# Reading a nanobody's interface with a HicA toxin

Our target was a bacterial HicA family toxin, from a type II toxin-antitoxin system. The site on it brought together strands, loops and one face of a helix.

Here is the target: MPTFGAINRRDLIYYLKQLGFEGPYSGKRHQFMIKDELRLIIPNPHEGDISKSLLSKILRQAQVSKDDWEAL

And here is the starting nanobody: EVQLVESGGGLVQPGGSLRLSCAASRFTFSEFLMYWVRQAPGKGLEWVSEIEPKSGDTKYPDSVKGRFTISRDNAKNTLYLQMNSLRPEDTAVYYCAATPPYNDDDLVYRFKYRGQGTLVTVSS

Predicted structure:
Amino acid sequence: MPTFGAINRRDLIYYLKQLGFEGPYSGKRHQFMIKDELRLIIPNPHEGDISKSLLSKILRQAQVSKDDWEAL
Amino acid sequence: EVQLVESGGGLVQPGGSLRLSCAASRFTFSEFLMYWVRQAPGKGLEWVSEIEPKSGDTKYPDSVKGRFTISRDNAKNTLYLQMNSLRPEDTAVYYCAATPPYNDDDLVYRFKYRGQGTLVTVSS
């Protein structure tokens, strides 16, 4: 069950699959995932985890509430 | 409002080829990221290819890479998908889709416009 905080890429992809995203797919510069009409670019931060602020941006743009995220 | 109309689907034998077309109108076609997506019976949407508006860069999932080729003709406002070496698992309704130009601030993009689709059946 994910917390609403920093998360590594592997876990982000895992939980996005739980939300119905398919992938990851390889692009030229970035991996991405697809759900219905949504195309989500998977961040590749320089080092370490995806920050809480970046996760918040992803979830907001994907229209995933904090409650829905934490209920995974 | 944007219109996308797919055509060129049909019945083809395994190993065969088809060329799909998508006629676009009522938007600046040359500036949009264009996609082909497909939906097999009883399954979700699968991304099949995309082509960038300015660079012309193309991208494909491994399932179709080397067999499918996306192209665009901005003078005719038309998107194409050349499908070669077709397999039964390629059977699906194929949709042309468009999304506004990419920007650096967004990580999630929506296929904003999608046509009605054209059926491709690959069967012996």

I'll number each chain sequentially, without an antibody scheme. On the target, the strand residues included Phe32, Ile34 and the run from Leu38 to Ile41. The helix supplied Leu54, Lys57, Ile58, Gln61 and Ala62, and loop residues such as Glu37, Pro43 and Gln63 filled out the site.

Every structure here was computed, and every verdict on binding is a prediction from those models, not a measurement. Each variant of the nanobody was made from the best design so far, which I'll call the incumbent, and compared with it.

## Glu52Ile + Tyr102Arg + Val108Ser

Here's my read on Glu52Ile + Tyr102Arg + Val108Ser: a predicted loss in affinity. The binder gave up an acid in CDR2, while CDR3 gained a positive charge and a small polar residue. Neither this variant nor the start could be placed reliably on the target, so I had no contacts to compare and no way to single out a culprit. The start remained the incumbent.

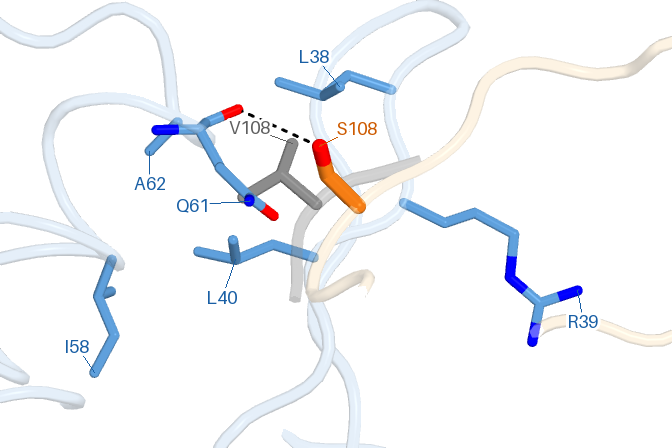
Val108Ser is shown with the old side chain in gray, the new one in orange, and target residues including Leu38, Leu40 and Gln61 in blue. Each close-up shows one of several predicted models, with close polar atoms joined by dashes; the discussion ignores those that don't recur across predictions.

## Asp105Thr + Val108Tyr + Tyr109Phe

On the matter of Asp105Thr + Val108Tyr + Tyr109Phe, predicted binding suffered. These CDR3 mutations removed a charge, added a bulky ring and deleted a hydroxyl. The binding mode stayed uncertain, and their effects could not be separated.

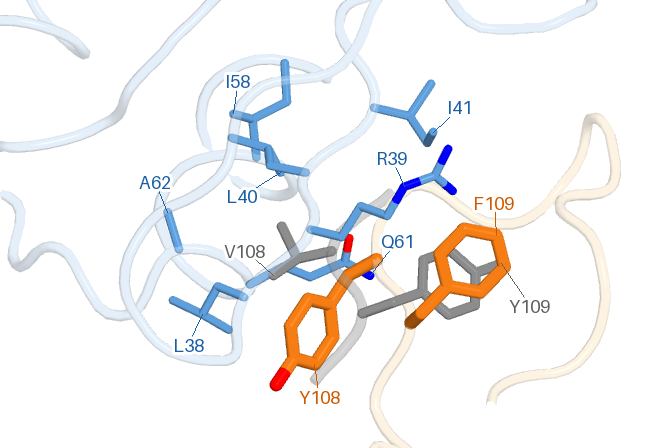
Val108Tyr and Tyr109Phe appear with target Leu38, Arg39, Leu40 and Ile41.

## Val108His

As a result of Val108His, modelled affinity decreased. Here the CDR3 valine changed alone, from a compact hydrocarbon to a larger, polar ring. That suggested a preference for something nonpolar, though I had no dependable geometry to confirm it.

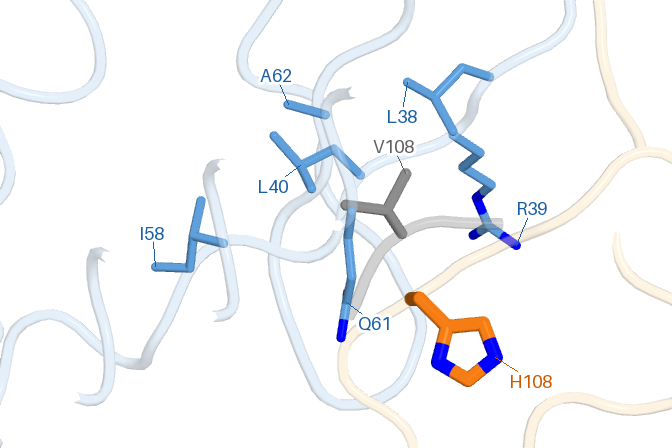
Val108His is drawn with target Leu38, Leu40, Gln61 and Ala62.

## Arg110Met

Due to Arg110Met, the predicted interaction was undermined. Methionine kept a long, flexible chain in CDR3 but gave up arginine's charge and hydrogen-bond donors. Those may have mattered, but the model was too uncertain to name a partner.

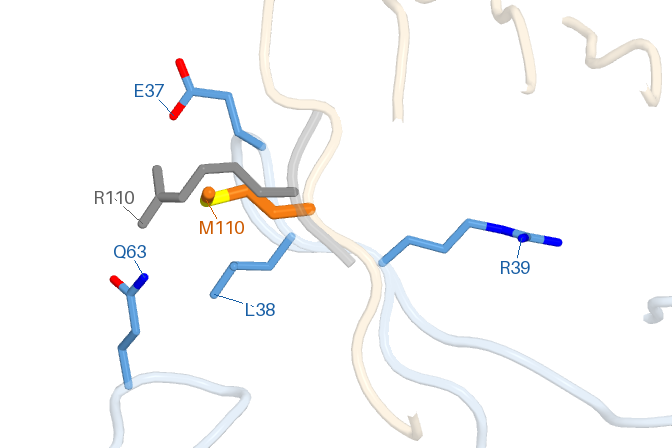
Arg110Met appears with target Glu37, Leu38 and Gln63.

## Val108Pro

My read on Val108Pro was a probable loss in computed affinity. Proline restricts the backbone and lacks an amide hydrogen, either of which could have disturbed CDR3. With the complex unresolved, that remained conjecture.

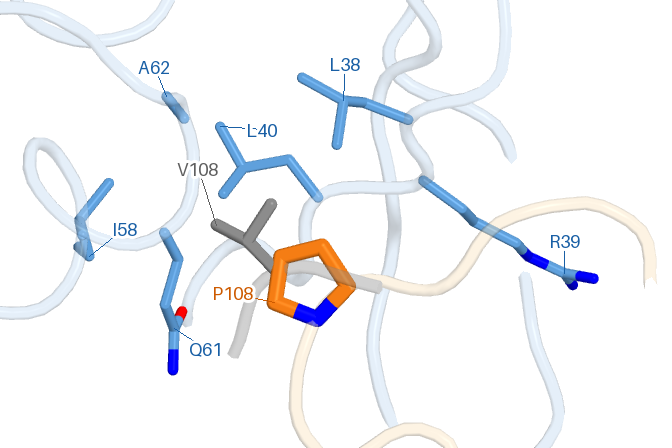
Val108Pro is shown with target Leu38, Leu40 and Gln61.

## Glu52Ser

When it came to Glu52Ser, binding was predicted to suffer. This isolated the CDR2 position, replacing its acid with a short, neutral side chain. Both replacements tried here removed the charge, but no trustworthy contacts explained the result.

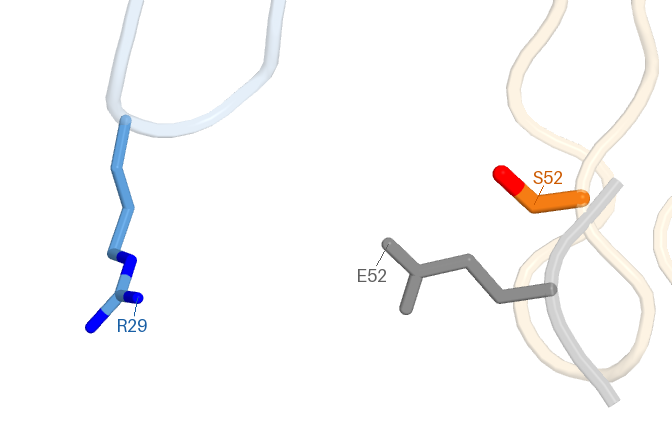
Glu52Ser is drawn with target Arg29.

## Leu107Arg + Val108Leu + Arg110His

As a result of Leu107Arg + Val108Leu + Arg110His, expected affinity fell. The mutations shifted a positive charge along CDR3 and enlarged the valine. The binder still had no settled placement, and I could not divide the blame.

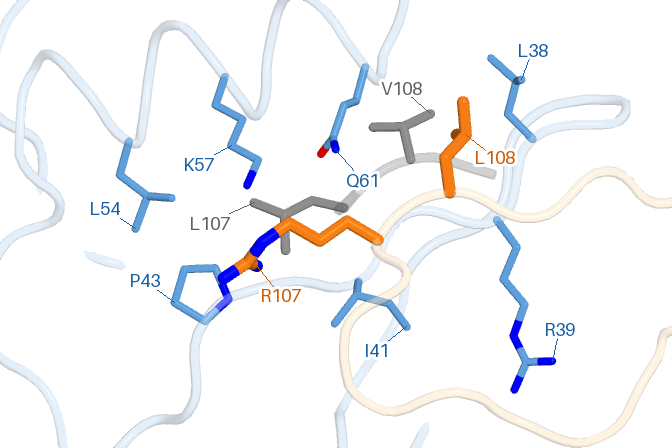
Leu107Arg and Val108Leu appear with target Leu38, Ile41, Leu54 and Lys57.

## Tyr109Trp

Due to Tyr109Trp, the modelled interaction weakened. The CDR3 residue stayed aromatic but grew and lost its hydroxyl. Apparently a ring alone was not enough, although no reliable structure showed why.

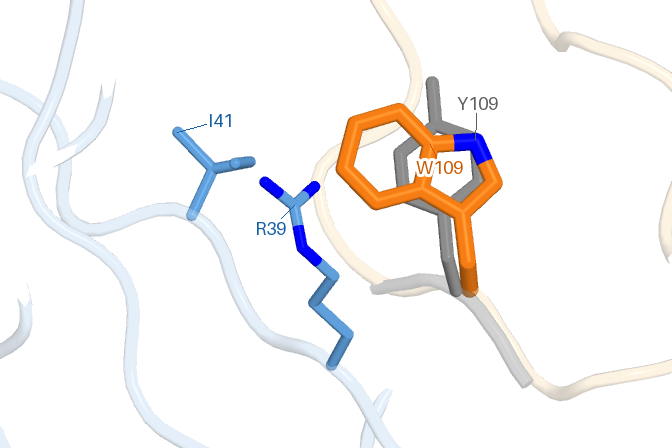
Tyr109Trp is shown with target Arg39 and Ile41.

## Tyr109Asp

Here's my read on Tyr109Asp: lower predicted affinity. A short acid replaced the same ring, perhaps sacrificing packing surface. Again the contacts were unknown, and the start stayed the incumbent.

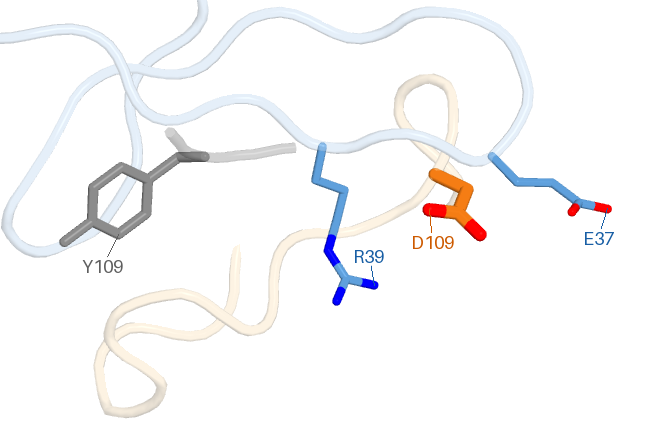
Tyr109Asp appears with target Glu37 and Arg39, with the old binder laid onto the new pose.

## Tyr102Glu

On the matter of Tyr102Glu, predicted binding improved. With tyrosine at this CDR3 position, the binder had lacked a convincing placement. With glutamate it had one, in which Glu102 formed a salt bridge to target Arg39. I inferred that pairing opposite charges helped locate the loop against the target's strand. This variant became the incumbent.

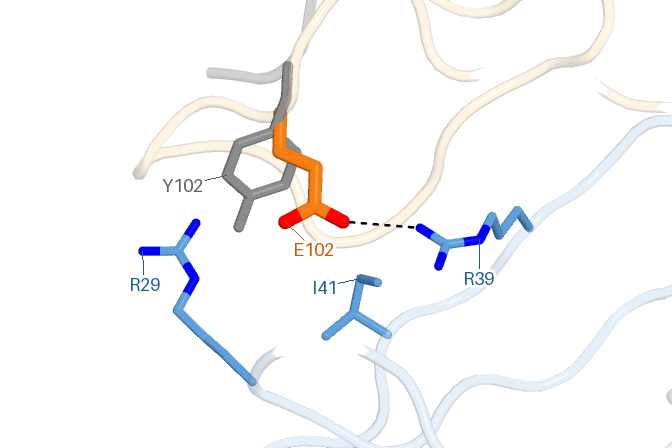
Tyr102Glu is drawn with target Arg29, Arg39 and Ile41.

## Val108Gln

As a result of Val108Gln, computed affinity decreased sharply. In the incumbent, Val108 nestled among target Leu38, Leu40, Gln61 and Ala62, and its backbone hydrogen-bonded to Gln61. With glutamine, the complex was no longer well defined.

A longer, polar side chain probably suited this largely hydrophobic patch between strand and helix poorly. The earlier histidine and proline results also fitted a need for compact nonpolar packing on an ordinary backbone.

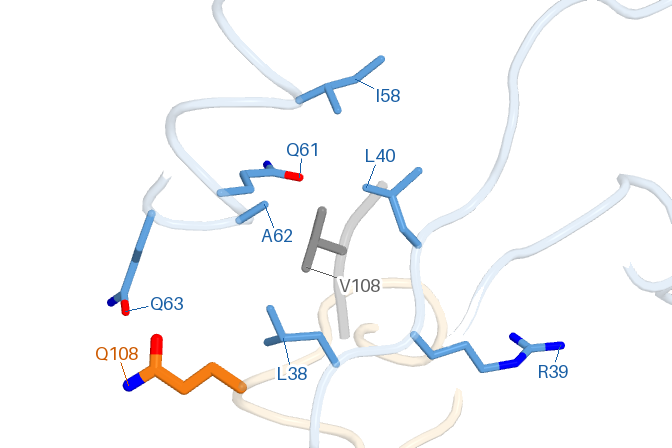
Val108Gln, laid onto the earlier design's pose, appears with target Leu38, Leu40, Gln61 and Ala62.

## Leu107Tyr

Due to Leu107Tyr, the predicted interaction was reinforced. The CDR3 leucine had rested against target Ile41, Leu54 and Ile58. Tyrosine kept those contacts and also reached target Pro43 and Lys57, while its backbone retained hydrogen bonds to the Ile41 backbone and to Gln61.

The broader ring seemed to cover more of this surface, where even lysine offers a hydrocarbon stem to lean on. The new incumbent carried Tyr102Glu + Leu107Tyr.

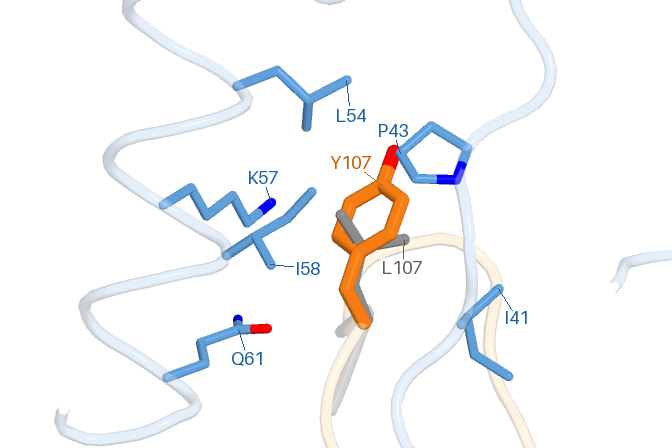
Leu107Tyr is shown with target Ile41, Pro43, Leu54, Lys57 and Ile58.

## Phe111Gln

My read on Phe111Gln was a probable drop in modelled affinity. Both CDR3 residues lay against target Glu37 and shared a backbone-to-backbone hydrogen bond with it, so the contacts did not explain the loss. The ring may have helped support the loop, and Phe111 stayed.

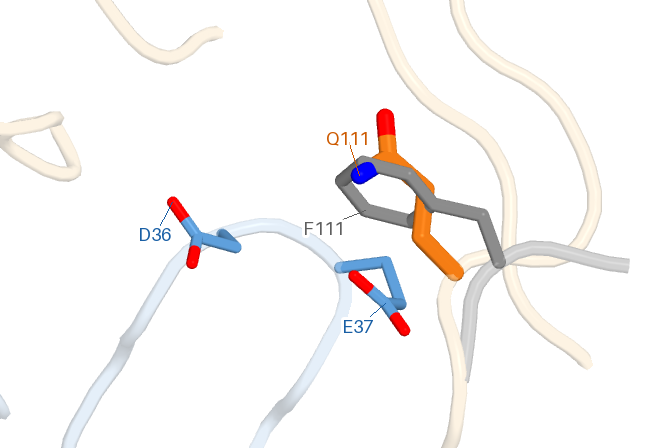
Phe111Gln appears with target Asp36 and Glu37.

## Arg110Tyr

As for Arg110Tyr, predicted binding suffered. Arginine had both touched target Leu38 and formed a salt bridge with target Glu37. Tyrosine preserved only the Leu38 contact, so the missing charge pair was a plausible cause.

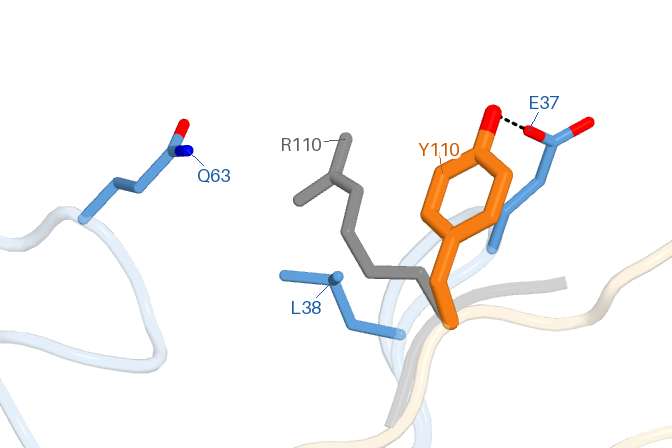
Arg110Tyr is drawn with target Glu37, Leu38 and Gln63.

## Arg110Phe

As a result of Arg110Phe, expected affinity fell steeply. Phenylalanine likewise kept contact with target Leu38 and lost the bridge to Glu37. The contacts did not show why it fared worse than tyrosine. Still, methionine and both rings had now lost to arginine, suggesting that packing alone could not replace its charged, hydrogen-bonding tip.

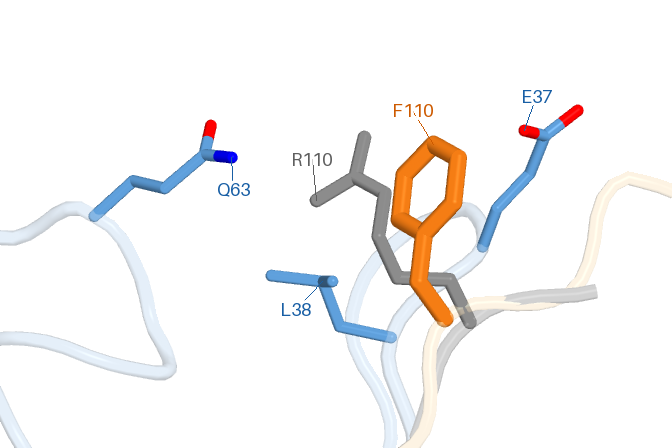
Arg110Phe is shown with target Glu37, Leu38 and Gln63.

## Glu102Thr

Due to Glu102Thr, the predicted interaction was severely undermined. Short, neutral threonine could not reproduce the salt bridge to target Arg39, and the binder's placement became uncertain again. Since tyrosine had also fared worse than glutamate, I inferred that a hydroxyl was no substitute for the negative charge.

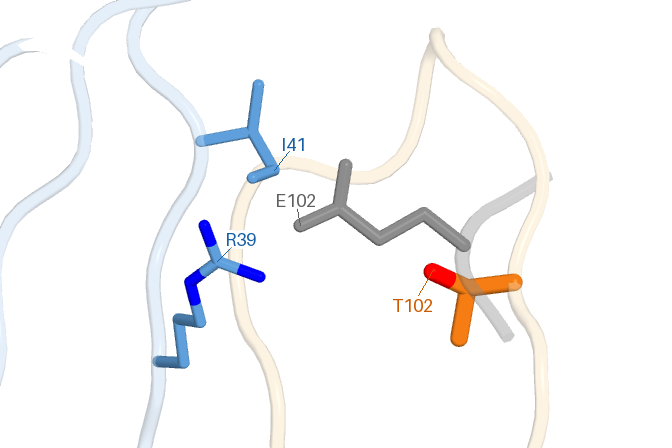
Glu102Thr, laid onto the earlier design's pose, appears with target Arg39 and Ile41.

## Tyr35Trp + Tyr107Gly + Tyr109Val

Here's my read on Tyr35Trp + Tyr107Gly + Tyr109Val: a large loss in predicted affinity. In CDR1, Tyr35 had leaned on target Arg39. In CDR3, Tyr107 had spanned the target's strand and helix, while Tyr109 had touched target Ile41 and paired backbones with Arg39.

The variant had no credible docked arrangement. Stripping position 107 of its side chain was an obvious suspect, but any of the three could have contributed. The incumbent stood.

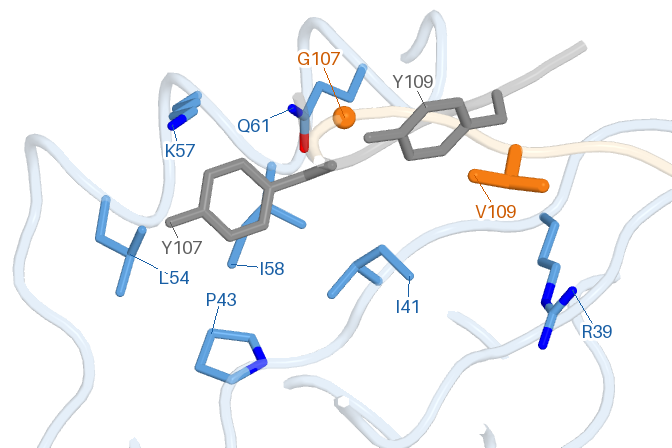
Tyr107Gly and Tyr109Val are drawn with target Arg39, Ile41, Leu54 and Ile58.

## Leu33Tyr + Asp105Glu + Tyr107Trp

On the matter of Leu33Tyr + Asp105Glu + Tyr107Trp, modelled binding improved. In CDR1, Tyr33 lay against target Arg39, as leucine had. In CDR3, Glu105 kept the backbone hydrogen bond to target Lys57, and Trp107 kept all of tyrosine's packing partners and backbone bonds. Elsewhere, the binder's framework Leu45 gained contact with target Glu37, while binder Asp106 lost a hydrogen bond to target Gln61.

Larger side chains may have filled the same surfaces more fully, but no mutation could take individual credit. All three were carried forward.

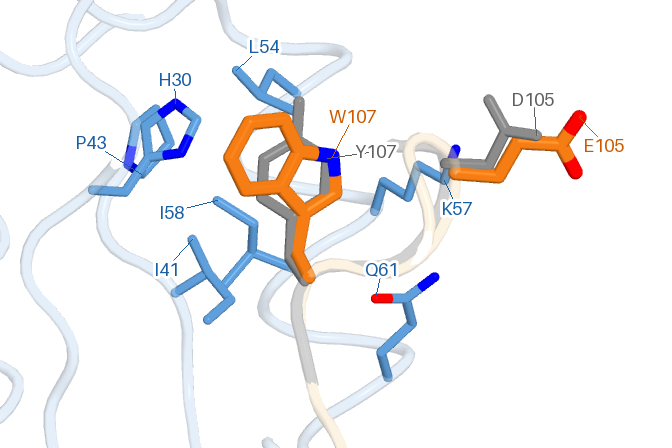
Tyr107Trp and Asp105Glu appear with target Ile41, Pro43, Lys57 and Ile58.

## The best design overall

That variant ranked highest, and it differed from the start by Leu33Tyr + Tyr102Glu + Asp105Glu + Leu107Trp. Its predicted binding was far better than the start's, although confidence in the modelled interface was only moderate.

Here is its sequence: EVQLVESGGGLVQPGGSLRLSCAASRFTFSEFYMYWVRQAPGKGLEWVSEIEPKSGDTKYPDSVKGRFTISRDNAKNTLYLQMNSLRPEDTAVYYCAATPPENDEDWVYRFKYRGQGTLVTVSS

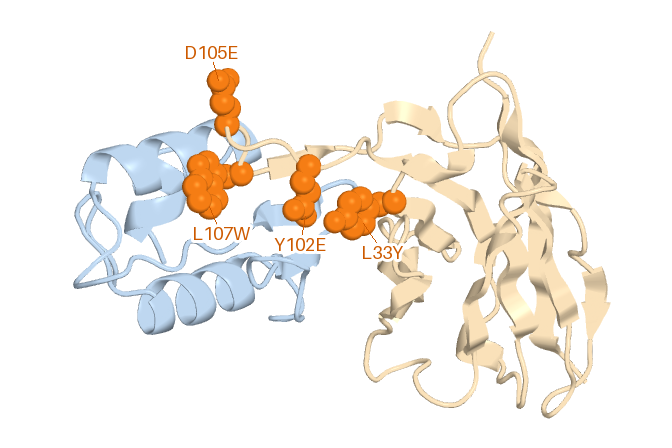
The whole final complex shows the target in pale blue and the binder in pale orange, with side chains that differ from the start as orange spheres.

## What this target wanted from a binder

The predictions favored a CDR3 running along the target's strand, with the backbones of binder residues 107, 109 and 111 bonded to those of target Ile41, Arg39 and Glu37, respectively. They favored glutamate at 102 facing target Arg39, which also formed a salt bridge with binder Glu50 and touched binder Tyr33 and Tyr35. Binder Trp47 and Lys59, never varied, extended the interface to target Tyr25, Ser26, Phe32 and Ile34.

Between strand and helix, the models preferred a large aromatic at binder position 107 and compact, nonpolar valine at 108. They also preferred keeping Tyr109, Phe111 and Arg110. That arginine's polar partner was target Glu37 in an earlier model and Gln63 in the final one, so I would trust the choice of residue more than the particular pairing.

What the predictions discouraged was neutralizing binder positions 102 or 110, putting polar residues or proline at 108, and replacing the rings at 109 or 111 with polar side chains. On thinner evidence, they also argued against removing the acid at 52.